# A minibinder for a Pedobacter DUF3892 protein

The target is a DUF3892 domain-containing protein from Pedobacter.

Target sequence: MAFEVQIMCVNKTTKPDPHKRISSIGGEHKGKKWHISVETAIRGIEAGHWEFYTLVNDQKRYVEIAVSTQGNKYLATSDSADTLDLIGLENCTVHD

Starting binder sequence: QPVTEEDFRRVRRYFRLLTEYYNNGRDSEAIRRILRELDRMIERFRAFASDDPEAREYYEELKFFKIIFAN

Folding the sequences together gives this model.
Amino acid sequence: MAFEVQIMCVNKTTKPDPHKRISSIGGEHKGKKWHISVETAIRGIEAGHWEFYTLVNDQKRYVEIAVSTQGNKYLATSDSADTLDLIGLENCTVHD
Amino acid sequence: QPVTEEDFRRVRRYFRLLTEYYNNGRDSEAIRRILRELDRMIERFRAFASDDPEAREYYEELKFFKIIFAN
């Protein structure tokens, strides 16, 4: 069973492609701040180390790996082919 | 000493072993030994994180892994 971790923040790029707009994800797990790149997050999901979810307006949604038409992997929520829940999160304050 | 490709392979092996042990519910001396090795790897990768982007990536991954597995 993989550990479930809530994504609470993201950092964004200026790229117009929404599939490449998020560069990293972060949050707080049992009182400790964390922040990792999307590439690291995907690697661990594929290896079964962890899984992620968002909690927006009391709606829990699991995060999945999606593949763009160009073959690039990205993070999306289970109820959407889009990254809207993730893009709507606040920016990470990464100075710990 | 700089971080080597062998160091990166060891980190991935330790992630796999810890994931397997936690999923199977085993609590053993091997888990404690691996966690101590992860602490040493964290400090080793931290020393090079500002100069080597790959070392920084693994340093952040090791810290995150320890947060989720050690709690």

All structures and binding outcomes here come from computation, and none has been measured.

## The contact faces of helices 1 and 3

Round 1 makes the swap I68L in the binder's helix 3, which is predicted to improve binding. Ile68 lies against the target's Phe3 and Trp50; leucine keeps both and also reaches His29. The two side chains are equally large and nonpolar, so the gain probably comes from shape, with leucine branching farther from the backbone. This design becomes the running best.

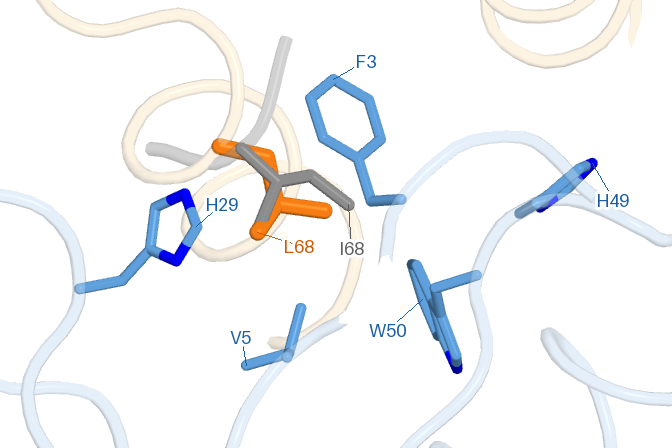
I68L with target Phe3, Val5, His29, His49 and Trp50; in the close-ups, the old side chain is gray, the new one orange and target residues blue. Dashes in these pictures mark polar contacts in a single prediction; the text goes by what most predictions agree on, which may be fewer bonds.

Round 2 tries F15Y in helix 1, and computed binding goes down. Either ring rests on the target's His49, and the added hydroxyl makes no new bond to the target. The binder's Thr19 loses its packing on His49, but that also happens with unrelated swaps, so the cause is unclear. Phe15 stays.

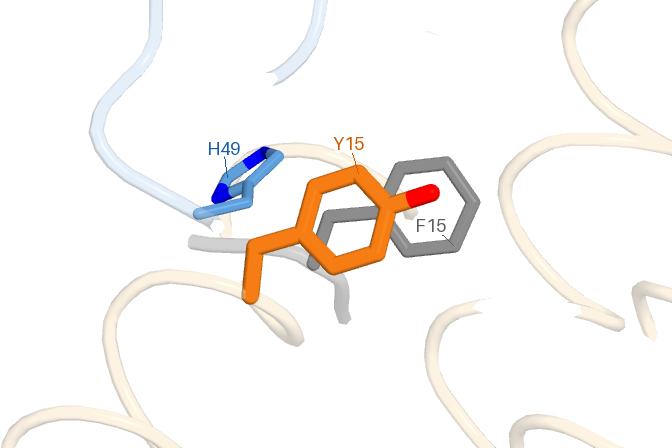
F15Y with target His49.

Round 3 pairs E57D/A70Q and is predicted to impair binding. In helix 3, Glu57 forms a salt bridge with the target's Arg43, whereas the shorter aspartate only lies against it. In the binder's closing loop, Ala70 packs on target Lys32, but glutamine just grazes Lys30 and Lys32. Either loss could matter, and both swaps are dropped.

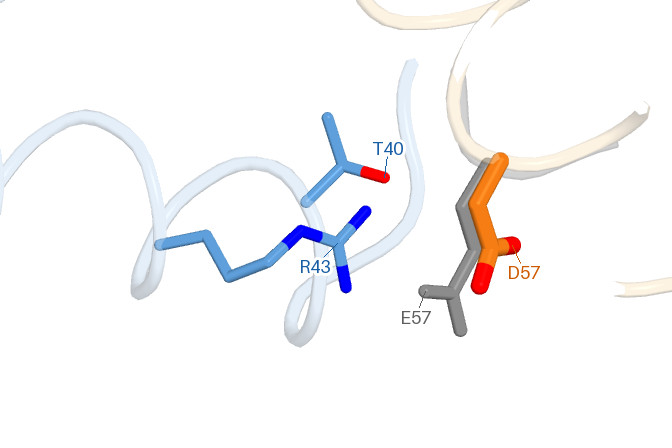
E57D with target Thr40 and Arg43.

Round 4's I67N, near the end of helix 3, is predicted to be harmful. Isoleucine sits against the target's Lys32 and Trp34, and asparagine trades that packing for a hydrogen bond to the backbone of Lys33. A polar group must shed water to make such a bond, so the gain may not repay the lost nonpolar contact. The running best is unchanged.

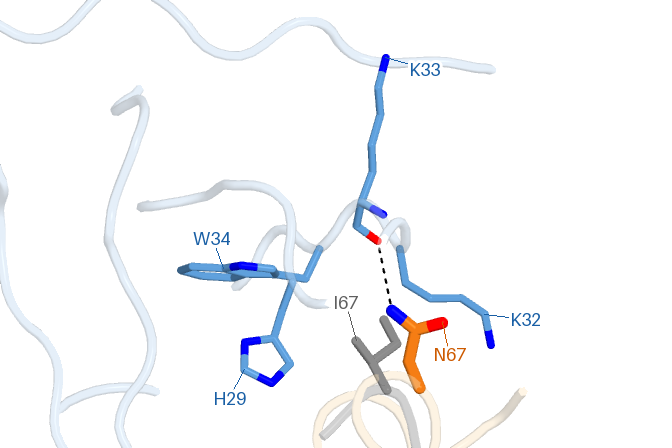
I67N with target His29, Lys32, Lys33 and Trp34.

With Y58L/L68F in round 5, computed binding goes down. Binder position 58 only brushes the target's Arg43, before and after. Phe68 keeps target Phe3 and His29 and gains Val5, but leaves Trp50. The bigger ring may sit differently in the space leucine fills, although the pairing prevents a firm conclusion. Neither swap is kept.

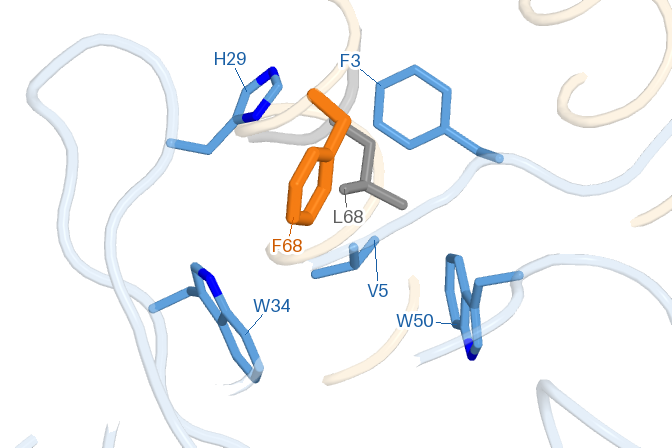
L68F with target Phe3, Val5, His29, Trp34 and Trp50.

## The target's N-terminus and nearby surface

Round 6 introduces Y22R in helix 1, which is predicted to impair binding. Arginine still touches the target's Phe3, as tyrosine does, so the contacts explain little. A flexible, charged chain may be a poorer partner for this aromatic residue than a ring is. Tyr22 stays.

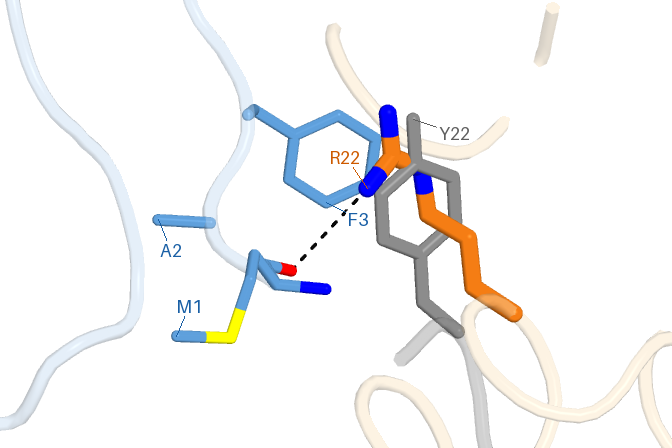
Y22R with target Met1, Ala2 and Phe3.

In round 7, N23W is predicted to be harmful. Asn23 has only glancing contact with the target's Met1 and Ala2, while tryptophan packs against Phe3, Val5, His29, Trp34, Trp50 and Phe52. However, the whole binder now sits in a different pose, with Trp23 on the surface previously held by helix 3. Its contacts therefore seem to replace the old interface instead of adding to it. The swap is discarded.

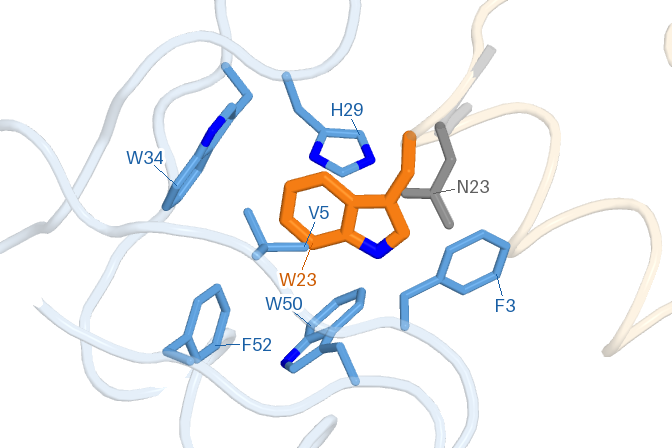
N23W with target Phe3, Val5, His29, Trp34, Trp50 and Phe52, with the old binder laid onto the new pose.

Round 8 combines Y22H/I67V, and computed binding goes up sharply. His22 keeps a ring against the target's Phe3 and adds a hydrogen bond to the backbone of Met1. The binder's Asn23 also bonds to Met1, backbone to backbone. Val67 preserves isoleucine's packing on target Lys32 and Trp34. A better hold on the N-terminus is a plausible explanation, but neither swap is tested alone. Both enter the running best.

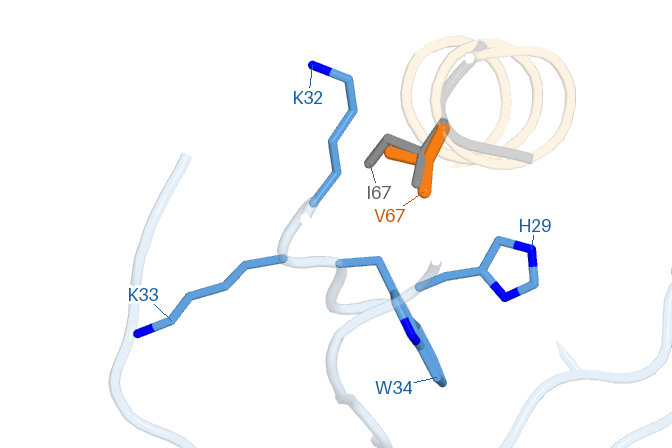
I67V with target His29, Lys32, Lys33 and Trp34.

## Around the target's His49 and Arg43

Round 9's T19H is predicted to impair binding severely. Thr19, in helix 1, both packs against and hydrogen-bonds to the target's His49; histidine keeps only the packing. The bonds to target Met1 gained in round 8 also disappear, though binder Asn23 finds another. The larger side chain may be nudging helix 1 out of place. Thr19 is retained.

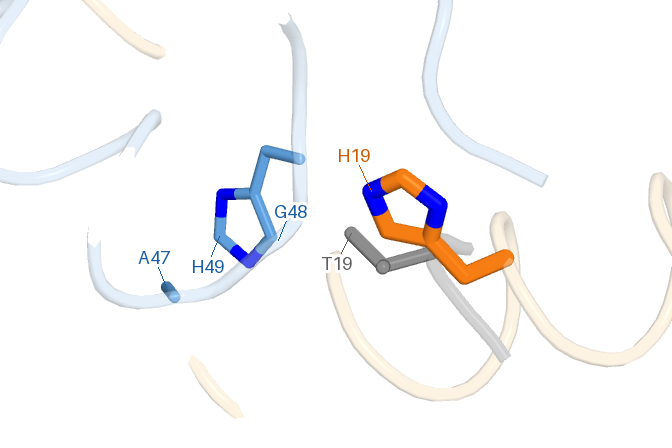
T19H with target Ala47, Gly48 and His49.

Round 10 tests E61M in helix 3, and it is predicted to be helpful. Glu61 has a salt bridge with the target's Arg43 and lies against Thr40 and Trp50. Methionine packs on Arg43 and Trp50, while the binder's Glu60 picks up packing on Thr40. Giving up a salt bridge can pay, presumably because a nonpolar chain is easier to bury beside tryptophan than a carboxylate is. Met61 is carried forward.

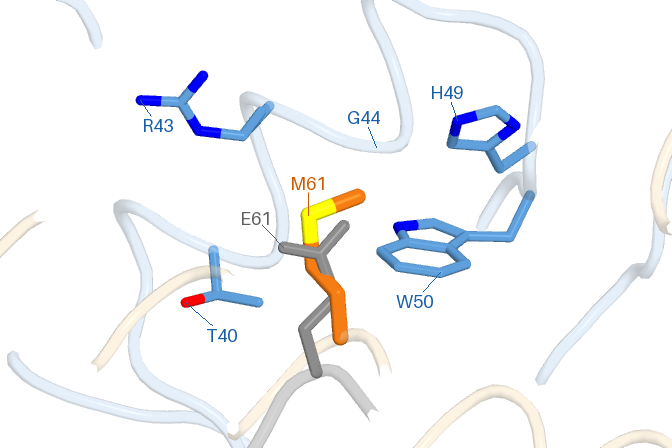
E61M with target Thr40, Arg43, Gly44, His49 and Trp50.

In round 11, T19L sends computed binding down. Leucine touches the target's Phe3 and His49 but cannot make threonine's hydrogen bond to His49. Both replacements at this position are larger and lose that bond, which suggests that a small hydroxyl side chain suits it. The running best keeps threonine.

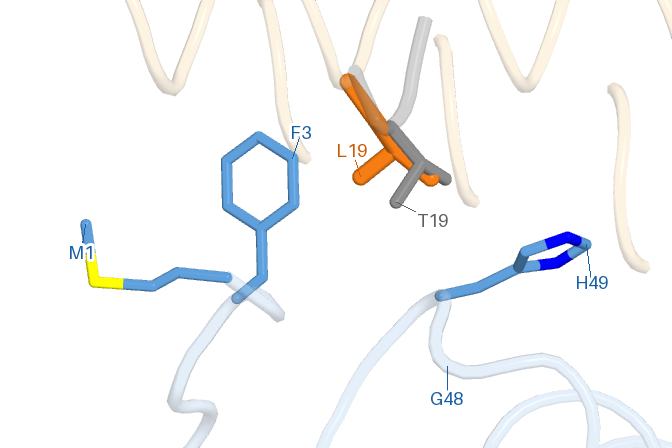
T19L with target Met1, Phe3, Gly48 and His49.

Round 12 brings V3I/E57I and is predicted to improve binding. Binder position 3, in the opening loop, has no lasting target contact in either form. Ile57 packs against the target's Arg43 in place of glutamate's salt bridge, and the binder's Glu54 takes over the charge pairing. Arg43 thus gets both a nonpolar neighbor and an acidic partner, whereas round 3 supplied no replacement bridge. That may explain the gain, though V3I could contribute. Both swaps join the running best.

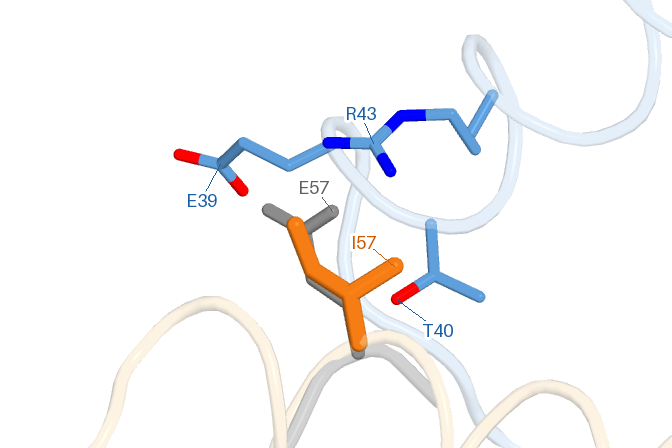
E57I with target Glu39, Thr40 and Arg43.

## Along helix 3

Round 13 makes V67K/L68M, which is predicted to be very harmful. Lys67 keeps valine's contact with the target's Trp34 and bonds to the backbone of Lys33, but it brings positive charge to a lysine-rich stretch. Met68 keeps target Phe3 and His29 while exchanging Trp50 for Trp34. Binder Thr19 also loses its bond to target His49. The blame cannot be divided, and neither swap is kept.

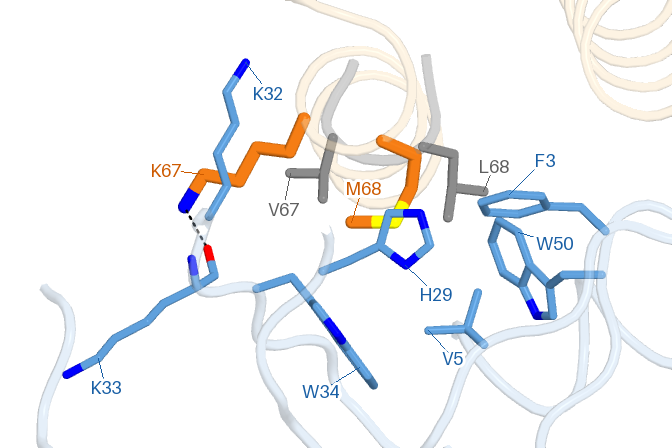
L68M and V67K with target Phe3, Val5, His29, Lys32, Lys33, Trp34 and Trp50.

Round 14's E60Q is predicted to be harmless, leaving binding about the same. Both side chains pack against the target's Ile36 and Thr40 and hydrogen-bond to Ser37, its backbone and Thr40. Reach and hydrogen bonding therefore appear to matter more here than charge. With no clear gain, Glu60 stays.

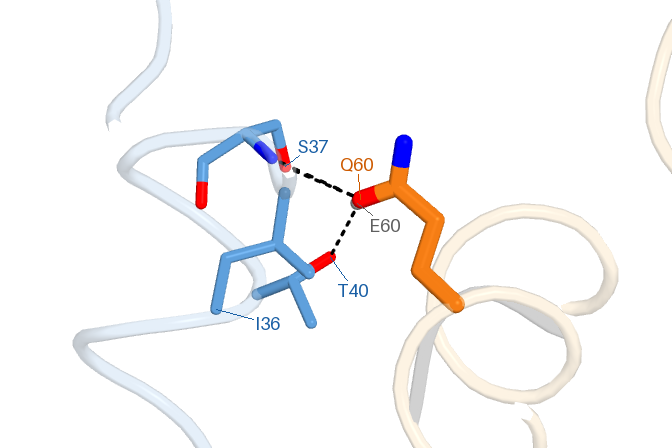
E60Q with target Ile36, Ser37 and Thr40.

Round 15 tries H22N/F64W, and computed binding goes down steeply. Asn22 still touches the target's Phe3 but leaves Met1 and Ala2, bonding instead to His29 and Lys30. Phe64 nestles among target Val5, Trp34, Ile36, Trp50 and Phe52; tryptophan gains Phe3 but loses Phe52. The larger ring may seat less well, the released N-terminus may be costly, or both. The pair is rejected.

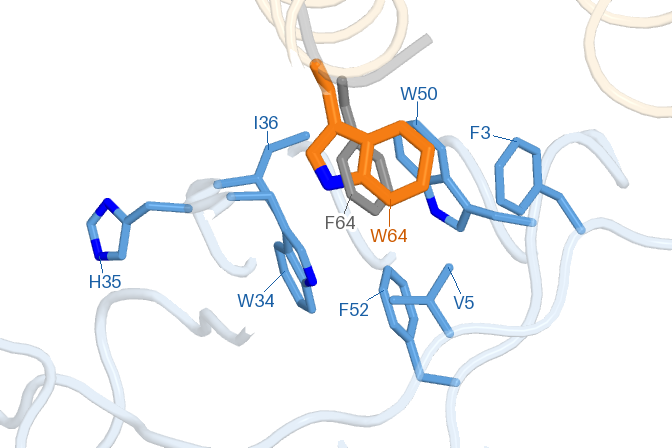
F64W with target Phe3, Val5, Trp34, His35, Ile36, Trp50 and Phe52.

In round 16, F65V is predicted to impair binding. Phe65 covers the target's His49 and Trp50, while valine scarcely reaches Trp50, and binder Thr19 loses its bond to His49. Being nonpolar is apparently not enough without the ring's reach. Phe65 stays.

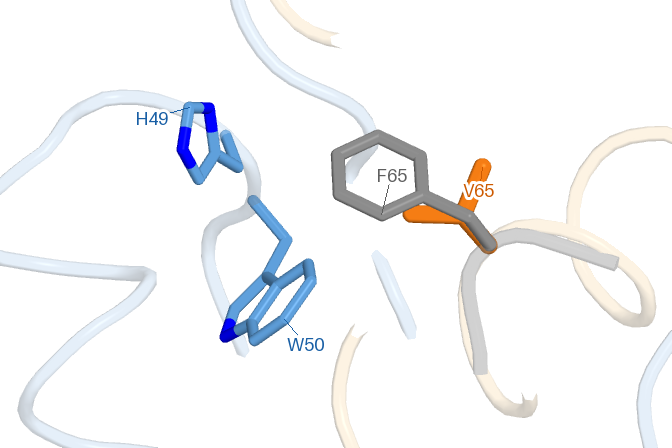
F65V with target His49 and Trp50.

Round 17 puts F65S at the same site, and computed binding goes down. Serine likewise misses the target's His49 and only skims Trp50. Since a small polar residue and a small nonpolar one both fall short, the lost ring is the likeliest shared cause. The running best is unchanged.

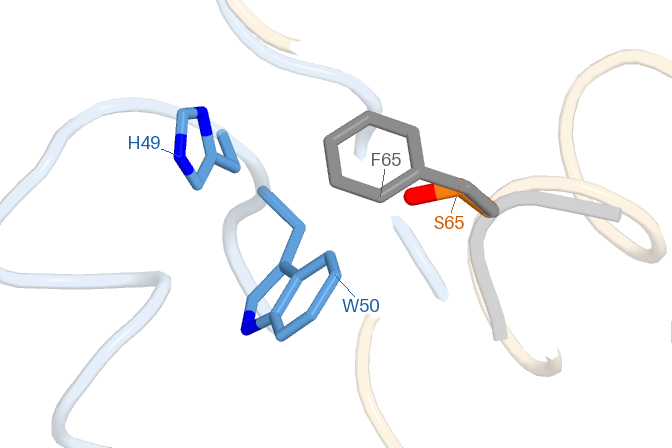
F65S with target His49 and Trp50.

Round 18's E60I/A70G is predicted to be strongly harmful. Ile60 touches only the target's Thr40, giving up glutamate's hydrogen bonds and its packing on Ile36. Gly70 replaces alanine's packing on target Lys32 with a backbone hydrogen bond. Taken with round 14, this points to the polar bonds at position 60, though glycine's flexibility could also cost something. Both swaps are dropped.

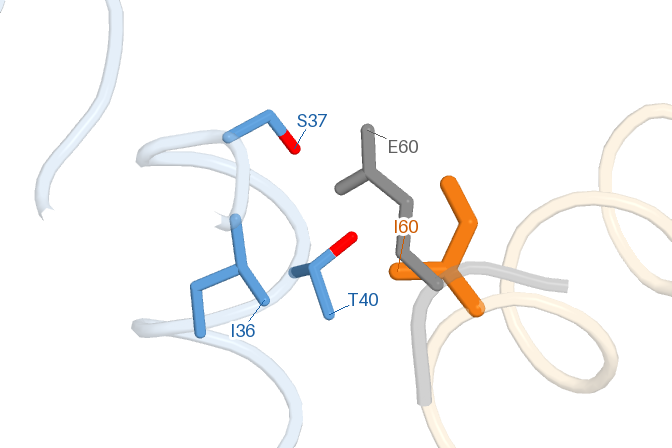
E60I with target Ile36, Ser37 and Thr40.

Round 19 combines M61G/L68F and is predicted to impair binding greatly. Glycine removes methionine's packing on the target's Arg43 and Trp50, and probably destabilizes the helix. Phe68 adds target Val5 and Trp34 but, as in round 5, loses Trp50. Both swaps thus withdraw contact from the same tryptophan, which may explain the size of the drop. Neither is kept.

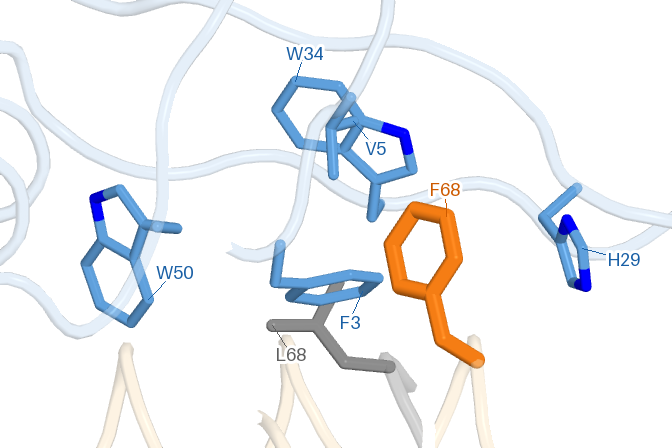
L68F with target Phe3, Val5, His29, Trp34 and Trp50.

## The whole interface

The best design overall comes from round 12 and carries V3I/Y22H/E57I/E61M/I67V/L68L's predecessor change, I68L, in place of the original residues at positions 3, 22, 57, 61, 67 and 68. It is predicted to bind far better than the start, with a confidently modelled interface.

Final binder sequence: QPITEEDFRRVRRYFRLLTEYHNNGRDSEAIRRILRELDRMIERFRAFASDDPEARIYYEMLKFFKVLFAN

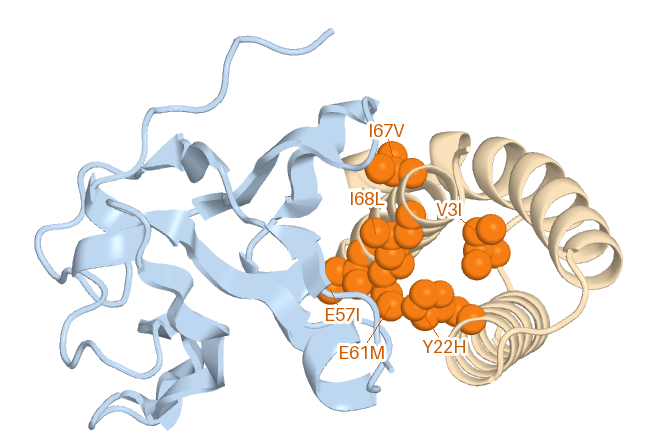
The final complex, with the target pale blue, the binder pale orange and side chains that differ from the start as orange spheres.

The predictions favor a nonpolar helix 3 face on the target's aromatic surface. Binder Phe64 sits among target Val5, Trp34, Ile36, Trp50 and Phe52, while Met61, Phe65 and Leu68 surround Trp50. Position 67 suits a small branched side chain against Trp34.

Around that core, they favor binder Glu60 or Gln60 bonding to target Ser37 and Thr40, and Ile57 with acidic Glu54 beside target Arg43. In helix 1, they favor Phe15 and Thr19 at target His49, and a ring at position 22 against target Phe3, with histidine also bonding to the N-terminus.

On these predictions, avoid small residues at binder position 65, larger ones at 19, tryptophan at 23 and polar ones at 67. Evidence from paired swaps, which is less certain, also argues against larger side chains at 64 or 68, glycine at 61 and a nonpolar residue at 60.